Target, a plasmid stabilization protein from Candidatus Wolfebacteria: MAYRVFIERNAEKKFKKTPKEIKKKIIAAAVELKNNPRPLNVRKIGDSENYYRIRIGDYRIIYEIDEKGKKVNIFRIRHWKEAYLNL

Starting nanobody, numbered sequentially along the chain: QVQLQESGGGLVQAGGSLRLSCAASGSTFGINYMGWYRQAPGKEREQVAGIYIYGSTTYADSVKGRFTISRDNDTVYLQMNSLKPEDTAVYYCAASRDLLVRTEDDIDYWGQGTQVTVSS

All structures and outcomes here are computed, so every change in binding is a prediction rather than a measurement.

## Variant 1: S96D

The edit S96D, in the binder's CDR3, is predicted to impair binding greatly. S96 hydrogen-bonds to the target's R4. Aspartate might seem a natural partner for arginine, but the variant has no reliable pose, perhaps because the binder's acidic D98 and D108 already engage R4. The starting design remains the template, the best design so far, on which each variant is built and judged.

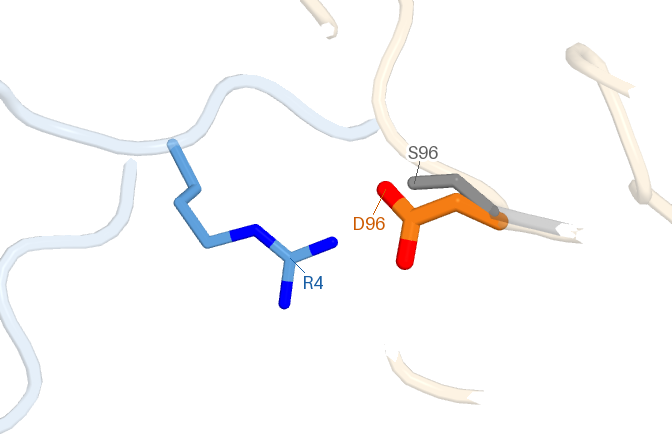
S96D laid onto the template's pose beside target R4, with the old side chain gray, the new one orange and target residues blue. Only one of the repeated predictions is pictured each time, with dashes for its possible hydrogen bonds; the text follows the consensus of the predictions, so the two can differ.

## Variant 2: N32Y and D106E

With N32Y in CDR1 and D106E in CDR3, predicted affinity is higher. N32 only grazes the target, whereas Y32 rests against target E12. The longer E106 keeps its backbone hydrogen bond to target R4 and adds a salt bridge to K34. The binder's L99 also gains packing against target V5 and I27. Either edit could be responsible, and both enter the template.

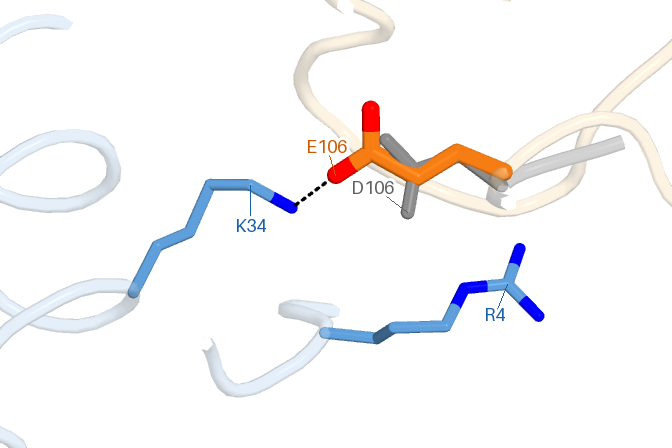
D106E with target R4 and K34.

## Variant 3: D98P

D98P, in CDR3, comes out far behind in the prediction. D98 lies against target R4, forms salt bridges with R4 and K34, and hydrogen-bonds to the backbone of V5. Proline has neither the charge nor the polar side chain for this work, and no dependable pose emerges.

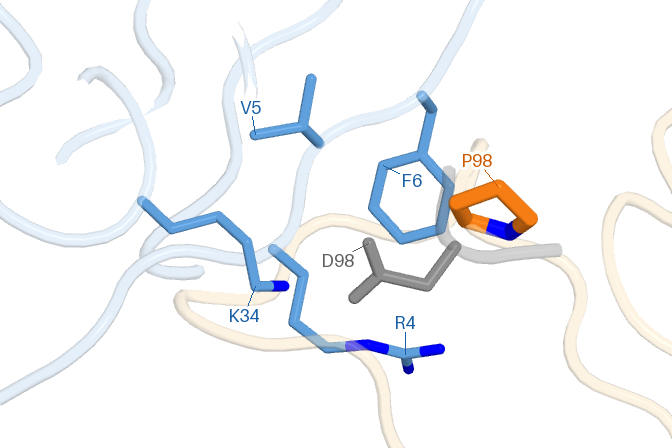
D98P laid onto the template's pose, with target R4, V5, F6 and K34.

## Variant 4: L99D

For L99D, in CDR3, the predicted effect is strongly negative. L99 shares a backbone hydrogen bond with target V5 and nestles against V5, I7 and I27. The variant cannot be placed with confidence, plausibly because burying a charge among these hydrophobic side chains is costly.

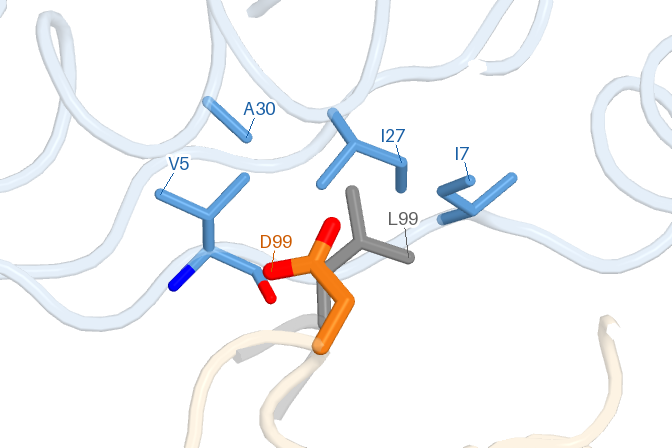
L99D laid onto the template's pose, with target V5, I7, I27 and A30.

## Variant 5: Y32R

Y32R, in CDR1, lowers predicted affinity. Where tyrosine leans on target E12, arginine forms a salt bridge with it, and also touches I7 and hydrogen-bonds to its backbone. These attractive-looking contacts do not explain the loss, and Y32 stays.

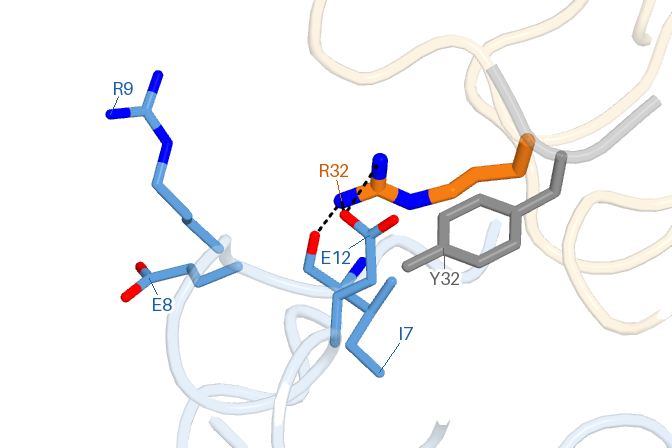
Y32R with target I7, E8, R9 and E12.

## Variant 6: E106D

Restoring the original CDR3 aspartate with E106D is predicted to impair binding. The backbone bond to target R4 survives, but the salt bridge moves from K34 to R4. Elsewhere, the binder's Y54 leaves target F15 and its R102 gains a hydrogen bond to target N35. This variant isolates one edit from variant 2 and supports keeping glutamate, probably for its reach to K34.

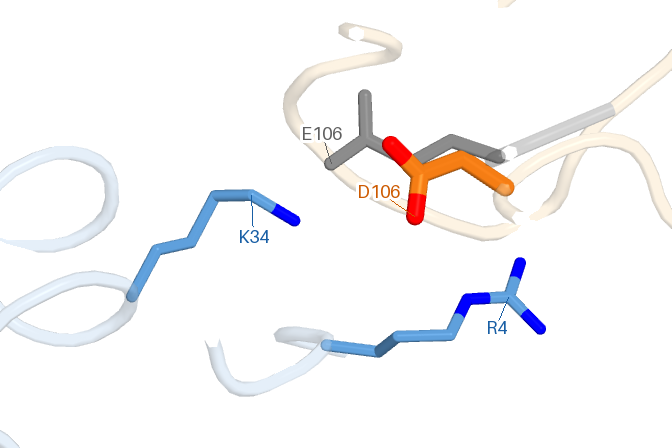
E106D with target R4 and K34.

## Variant 7: F29N and E106D

Pairing F29N in CDR1 with E106D puts the variant far behind in the prediction. F29 lies against target R9 and E12, a surface the small, polar asparagine would cover poorly, and the pose becomes uncertain. E106D alone costs less, which suggests that F29N adds to the damage.

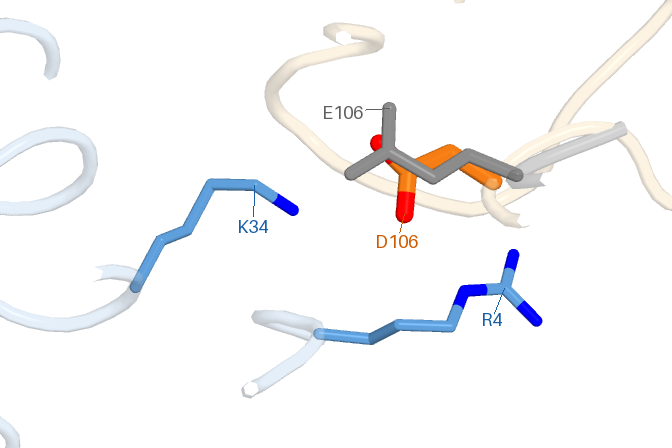
E106D with target R4 and K34.

## Variant 8: F29L and D108E

Predicted affinity is much lower with F29L in CDR1 and D108E in CDR3. Both edits are conservative: leucine stays hydrophobic where F29 meets target R9 and E12, and glutamate keeps the charge that D108 offers target R4. Yet no trustworthy pose results. Shape or length may matter, but the two effects cannot be separated.

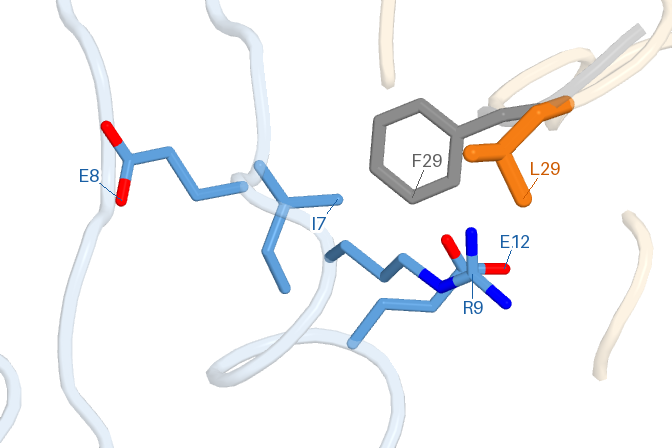
F29L with target I7, E8, R9 and E12.

## Variant 9: Y54F

The predicted effect of Y54F, in CDR2, is negative. Y54 sits against F15 and I27 on the target's helices, and without the hydroxyl the ring keeps only F15. The binder's L99 also loses target I27, and a new hydrogen bond from Y32 to target E12 does not compensate. The hydroxyl may help seat the ring.

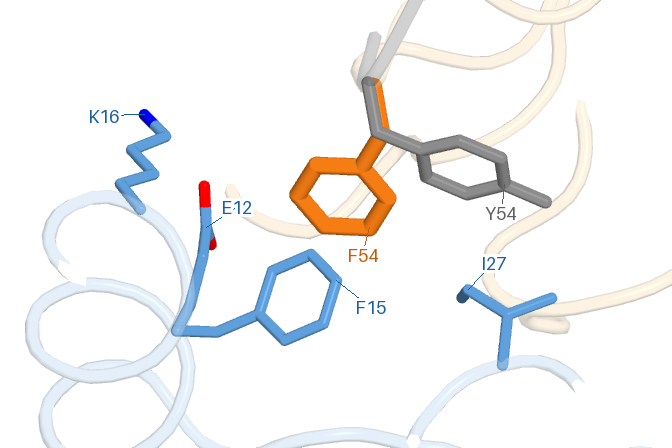
Y54F with target E12, F15, K16 and I27.

## Variant 10: F29N and S96E

Together, F29N in CDR1 and S96E in CDR3 are predicted to impair binding severely. They replace the ring against target R9 and E12 and the hydroxyl bonded to target R4, leaving no reliable pose. The result echoes variants 1 and 7 without showing which edit costs more.

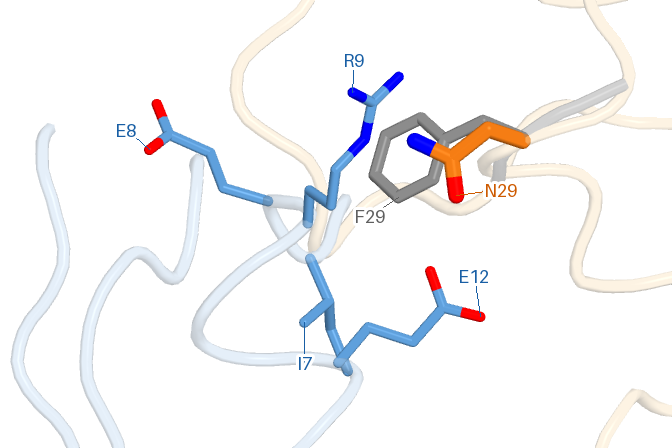
F29N laid onto the template's pose, with target I7, E8, R9 and E12.

## Variant 11: S96A and L100V

The CDR3 edits S96A and L100V come out behind in the prediction. Alanine cannot make serine's hydrogen bond to target R4. Valine preserves leucine's packing on target V31 and K34 and its backbone bond to K34, though the neighboring L99 loses target I7. Binder Y32 and R102 gain hydrogen bonds, but either loss might outweigh them.

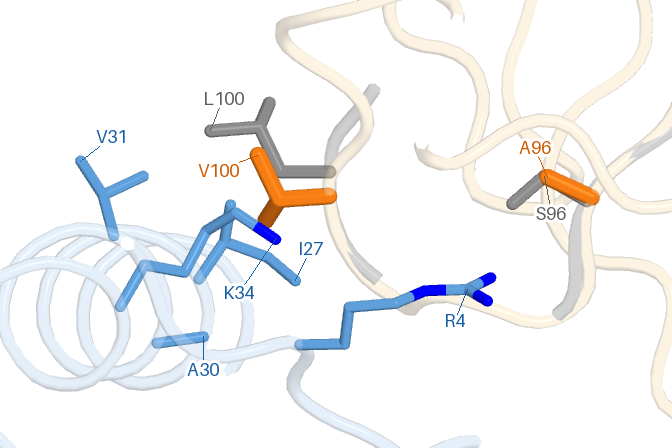
S96A and L100V with target R4, I27, A30, V31 and K34.

## Variant 12: G30R and R97F

With G30R in CDR1 and R97F in CDR3, predicted affinity is lower. G30 scarcely meets the target, while R30 forms a salt bridge with target E12 and both packing and a backbone bond with I7. F97 rests on target F6, as R97 does. The binder's S27 and T28 gain backbone bonds to target R9, but F29 moves from R9 to F6, Y32 leaves E12 and Y54 leaves F15. The rearrangement seems to cost more than it gains, with neither edit isolated.

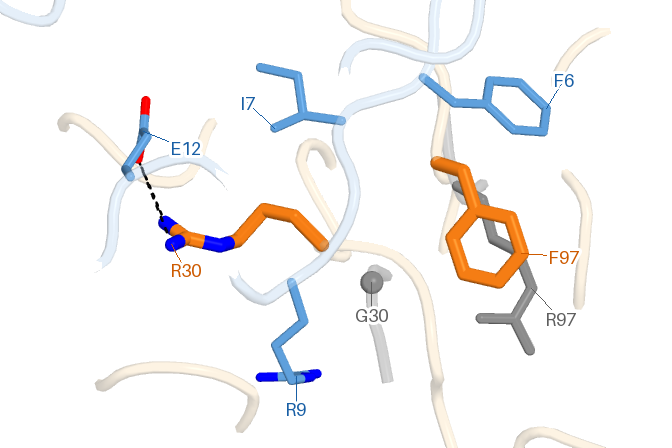
G30R and R97F with target F6, I7, R9 and E12.

## Variant 13: R102W

R102W, in CDR3, has a large negative predicted effect. R102 only brushes target V31 and N35, yet with tryptophan the pose becomes uncertain. So little contact does not explain the result, although the bulky ring might disturb the loop.

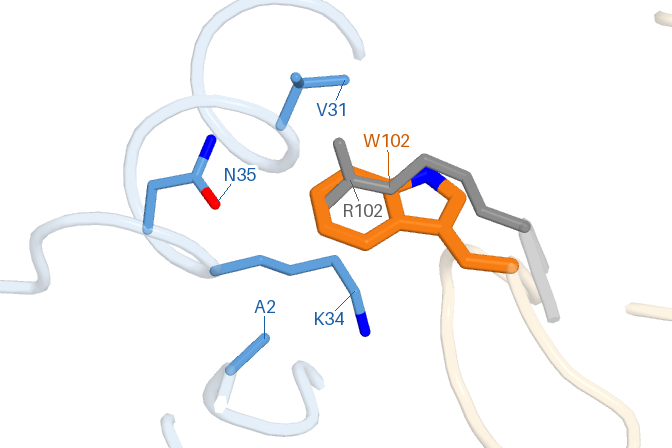
R102W with target A2, V31, K34 and N35.

## Variant 14: L100R

Predicted affinity falls sharply with L100R, in CDR3. Arginine keeps the contact with target V31 and the backbone bond to K34, but no longer packs against K34, and the binder's L99 loses target I7. A positive charge probably suits this spot beside a lysine less well than leucine's neutral surface does.

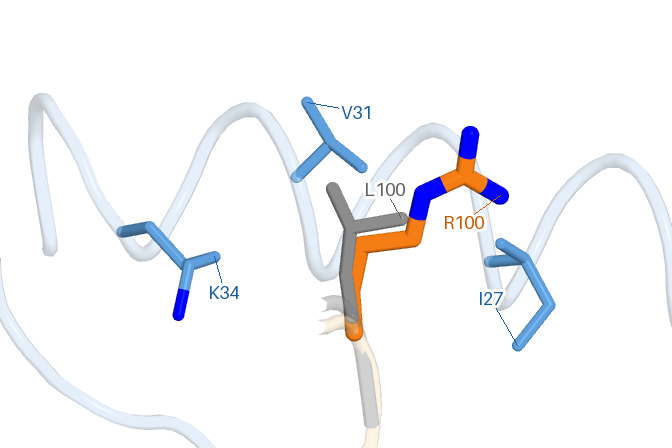
L100R with target I27, V31 and K34.

## Variant 15: D98N

D98N, in CDR3, is predicted to impair binding greatly. Asparagine is about aspartate's size and can still hydrogen-bond, but it cannot form the salt bridges to target R4 and K34. No credible pose remains, which points to the negative charge as a requirement here.

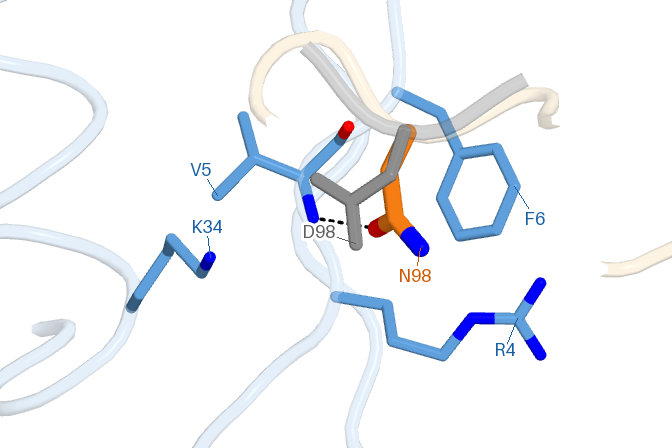
D98N with target R4, V5, F6 and K34.

## Variant 16: Y32W and D98Y

The combination of Y32W in CDR1 and D98Y in CDR3 comes out far behind in the prediction. It enlarges the ring beside target E12 and removes the charge between target R4 and K34, and the pose is unresolved. Given the other edits at D98, that loss could suffice, so little is learned about tryptophan.

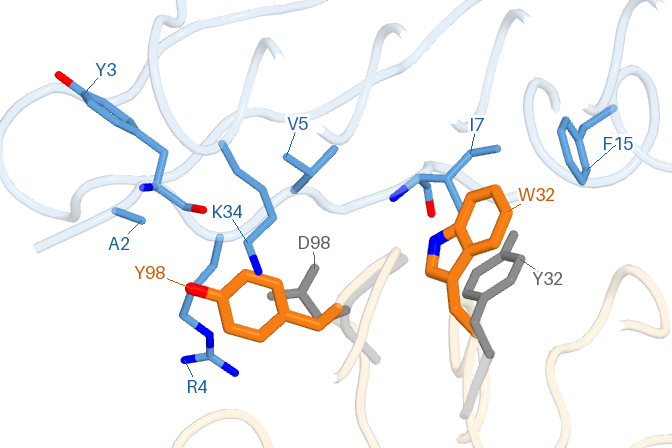
Y32W and D98Y with nearby target residues, including R4, V5, I7, F15 and K34.

## Variant 17: Y32G

Y32G, in CDR1, is predicted to improve binding greatly. Glycine gives up tyrosine's packing on target E12 and makes no lasting contact itself. Instead, the binder's S27 and F29 gain backbone hydrogen bonds to target R9, and G30 pairs its backbone with that of target I7. F29 stops packing on R9, and L99 on target I27.

Removing the side chain may give CDR1 the room or flexibility to settle against the target's strand. Similar bonds appear in variant 12 without a net gain, so they are probably only part of the reason. G32 joins E106 in the template.

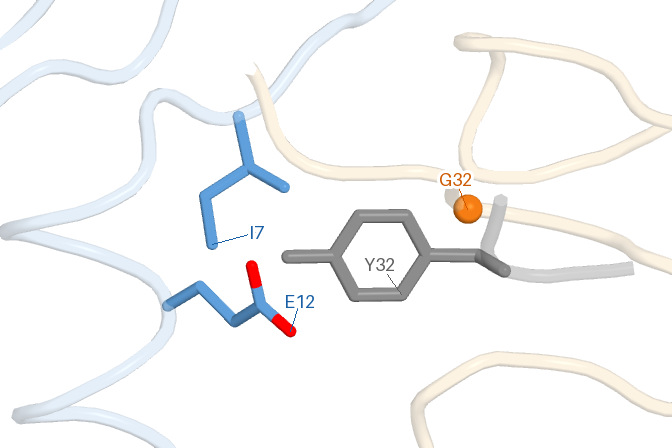
Y32G with target I7 and E12.

## Variant 18: R97K and L99P

For R97K and L99P, both in CDR3, the predicted effect is strongly negative. R97 rests on target F6, while L99 packs against target V5 and I7 and bonds to the V5 backbone. The variant has no dependable pose. Proline, which lacks a backbone NH, is the likelier cause, though neither edit is tested alone.

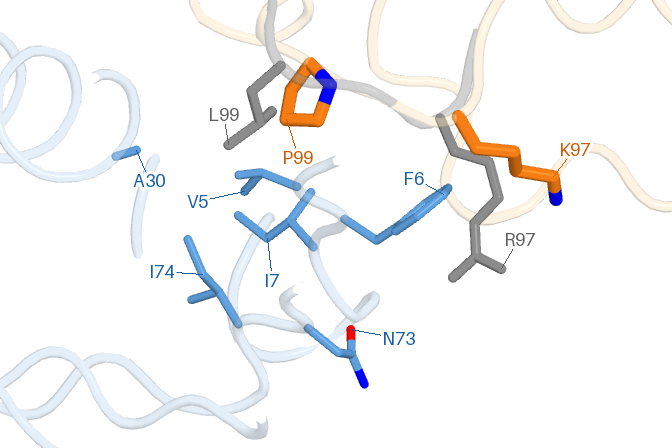
R97K and L99P with target residues including V5, F6, I7 and A30.

## Variant 19: T28Y and L99Y

T28Y in CDR1 with L99Y in CDR3 gives much lower predicted affinity. T28 hardly reaches target R9, whereas Y28 packs on E8. Y99 retains the backbone bond to target V5 and the contact with I7, and hydrogen-bonds to E12, but loses its packing on V5. The binder's I53 shifts from target E12 to K16. Tyrosine may be too large for leucine's place, but T28Y could also contribute.

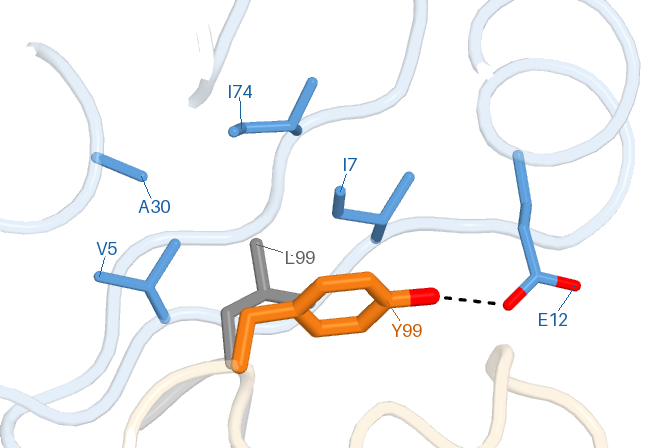
L99Y with target V5, I7, E12, A30 and I74.

## What the predictions favor

The best design is variant 17, which carries N32G and D106E relative to the start and comes out far ahead of it in the prediction, with a confidently modelled interface.

Final sequence: QVQLQESGGGLVQAGGSLRLSCAASGSTFGIGYMGWYRQAPGKEREQVAGIYIYGSTTYADSVKGRFTISRDNDTVYLQMNSLKPEDTAVYYCAASRDLLVRTEDEIDYWGQGTQVTVSS

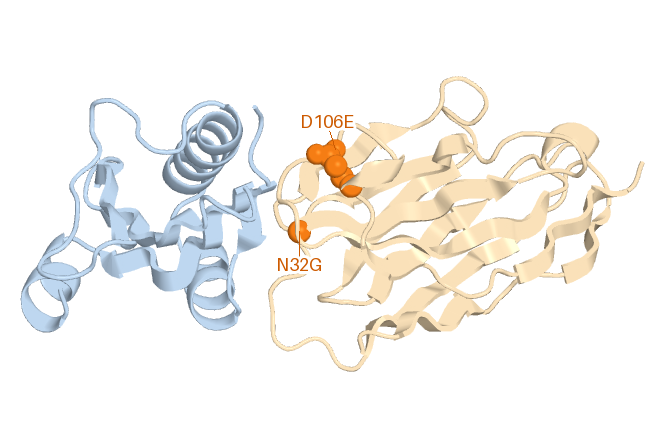
The final complex, with the target pale blue, the binder pale orange and the side chains that differ from the start as orange spheres.

The predictions favor a CDR3 that meets the target's R4 and K34 with well-placed acids: aspartate at binder position 98 bridging both, glutamate at 106 reaching K34, and aspartate at 108 pairing with R4. Beside them, position 96 does best as a small, neutral serine. Leucine suits 99, against target V5 and I7, and 100, against V31 and K34, while R97 covers target F6.

In CDR2, tyrosine is favored at 54, against target F15 and I27. In CDR1, glycine is favored at 32, with the loop's backbone bonding to target I7 and R9. Phenylalanine is worth keeping at 29, although it is only ever replaced alongside another edit. The framework adds a hydrogen bond from binder N73 to target K16 and a salt bridge from binder D74 to target R9, neither tested by an edit.

The predictions argue against removing the charge at 98, adding an acid at 96, putting charge at 99 or 100, proline at 98 or 99, and tryptophan at 102. They also give no reason to chase a salt bridge to target E12, since both variants that add one through a CDR1 arginine come out behind.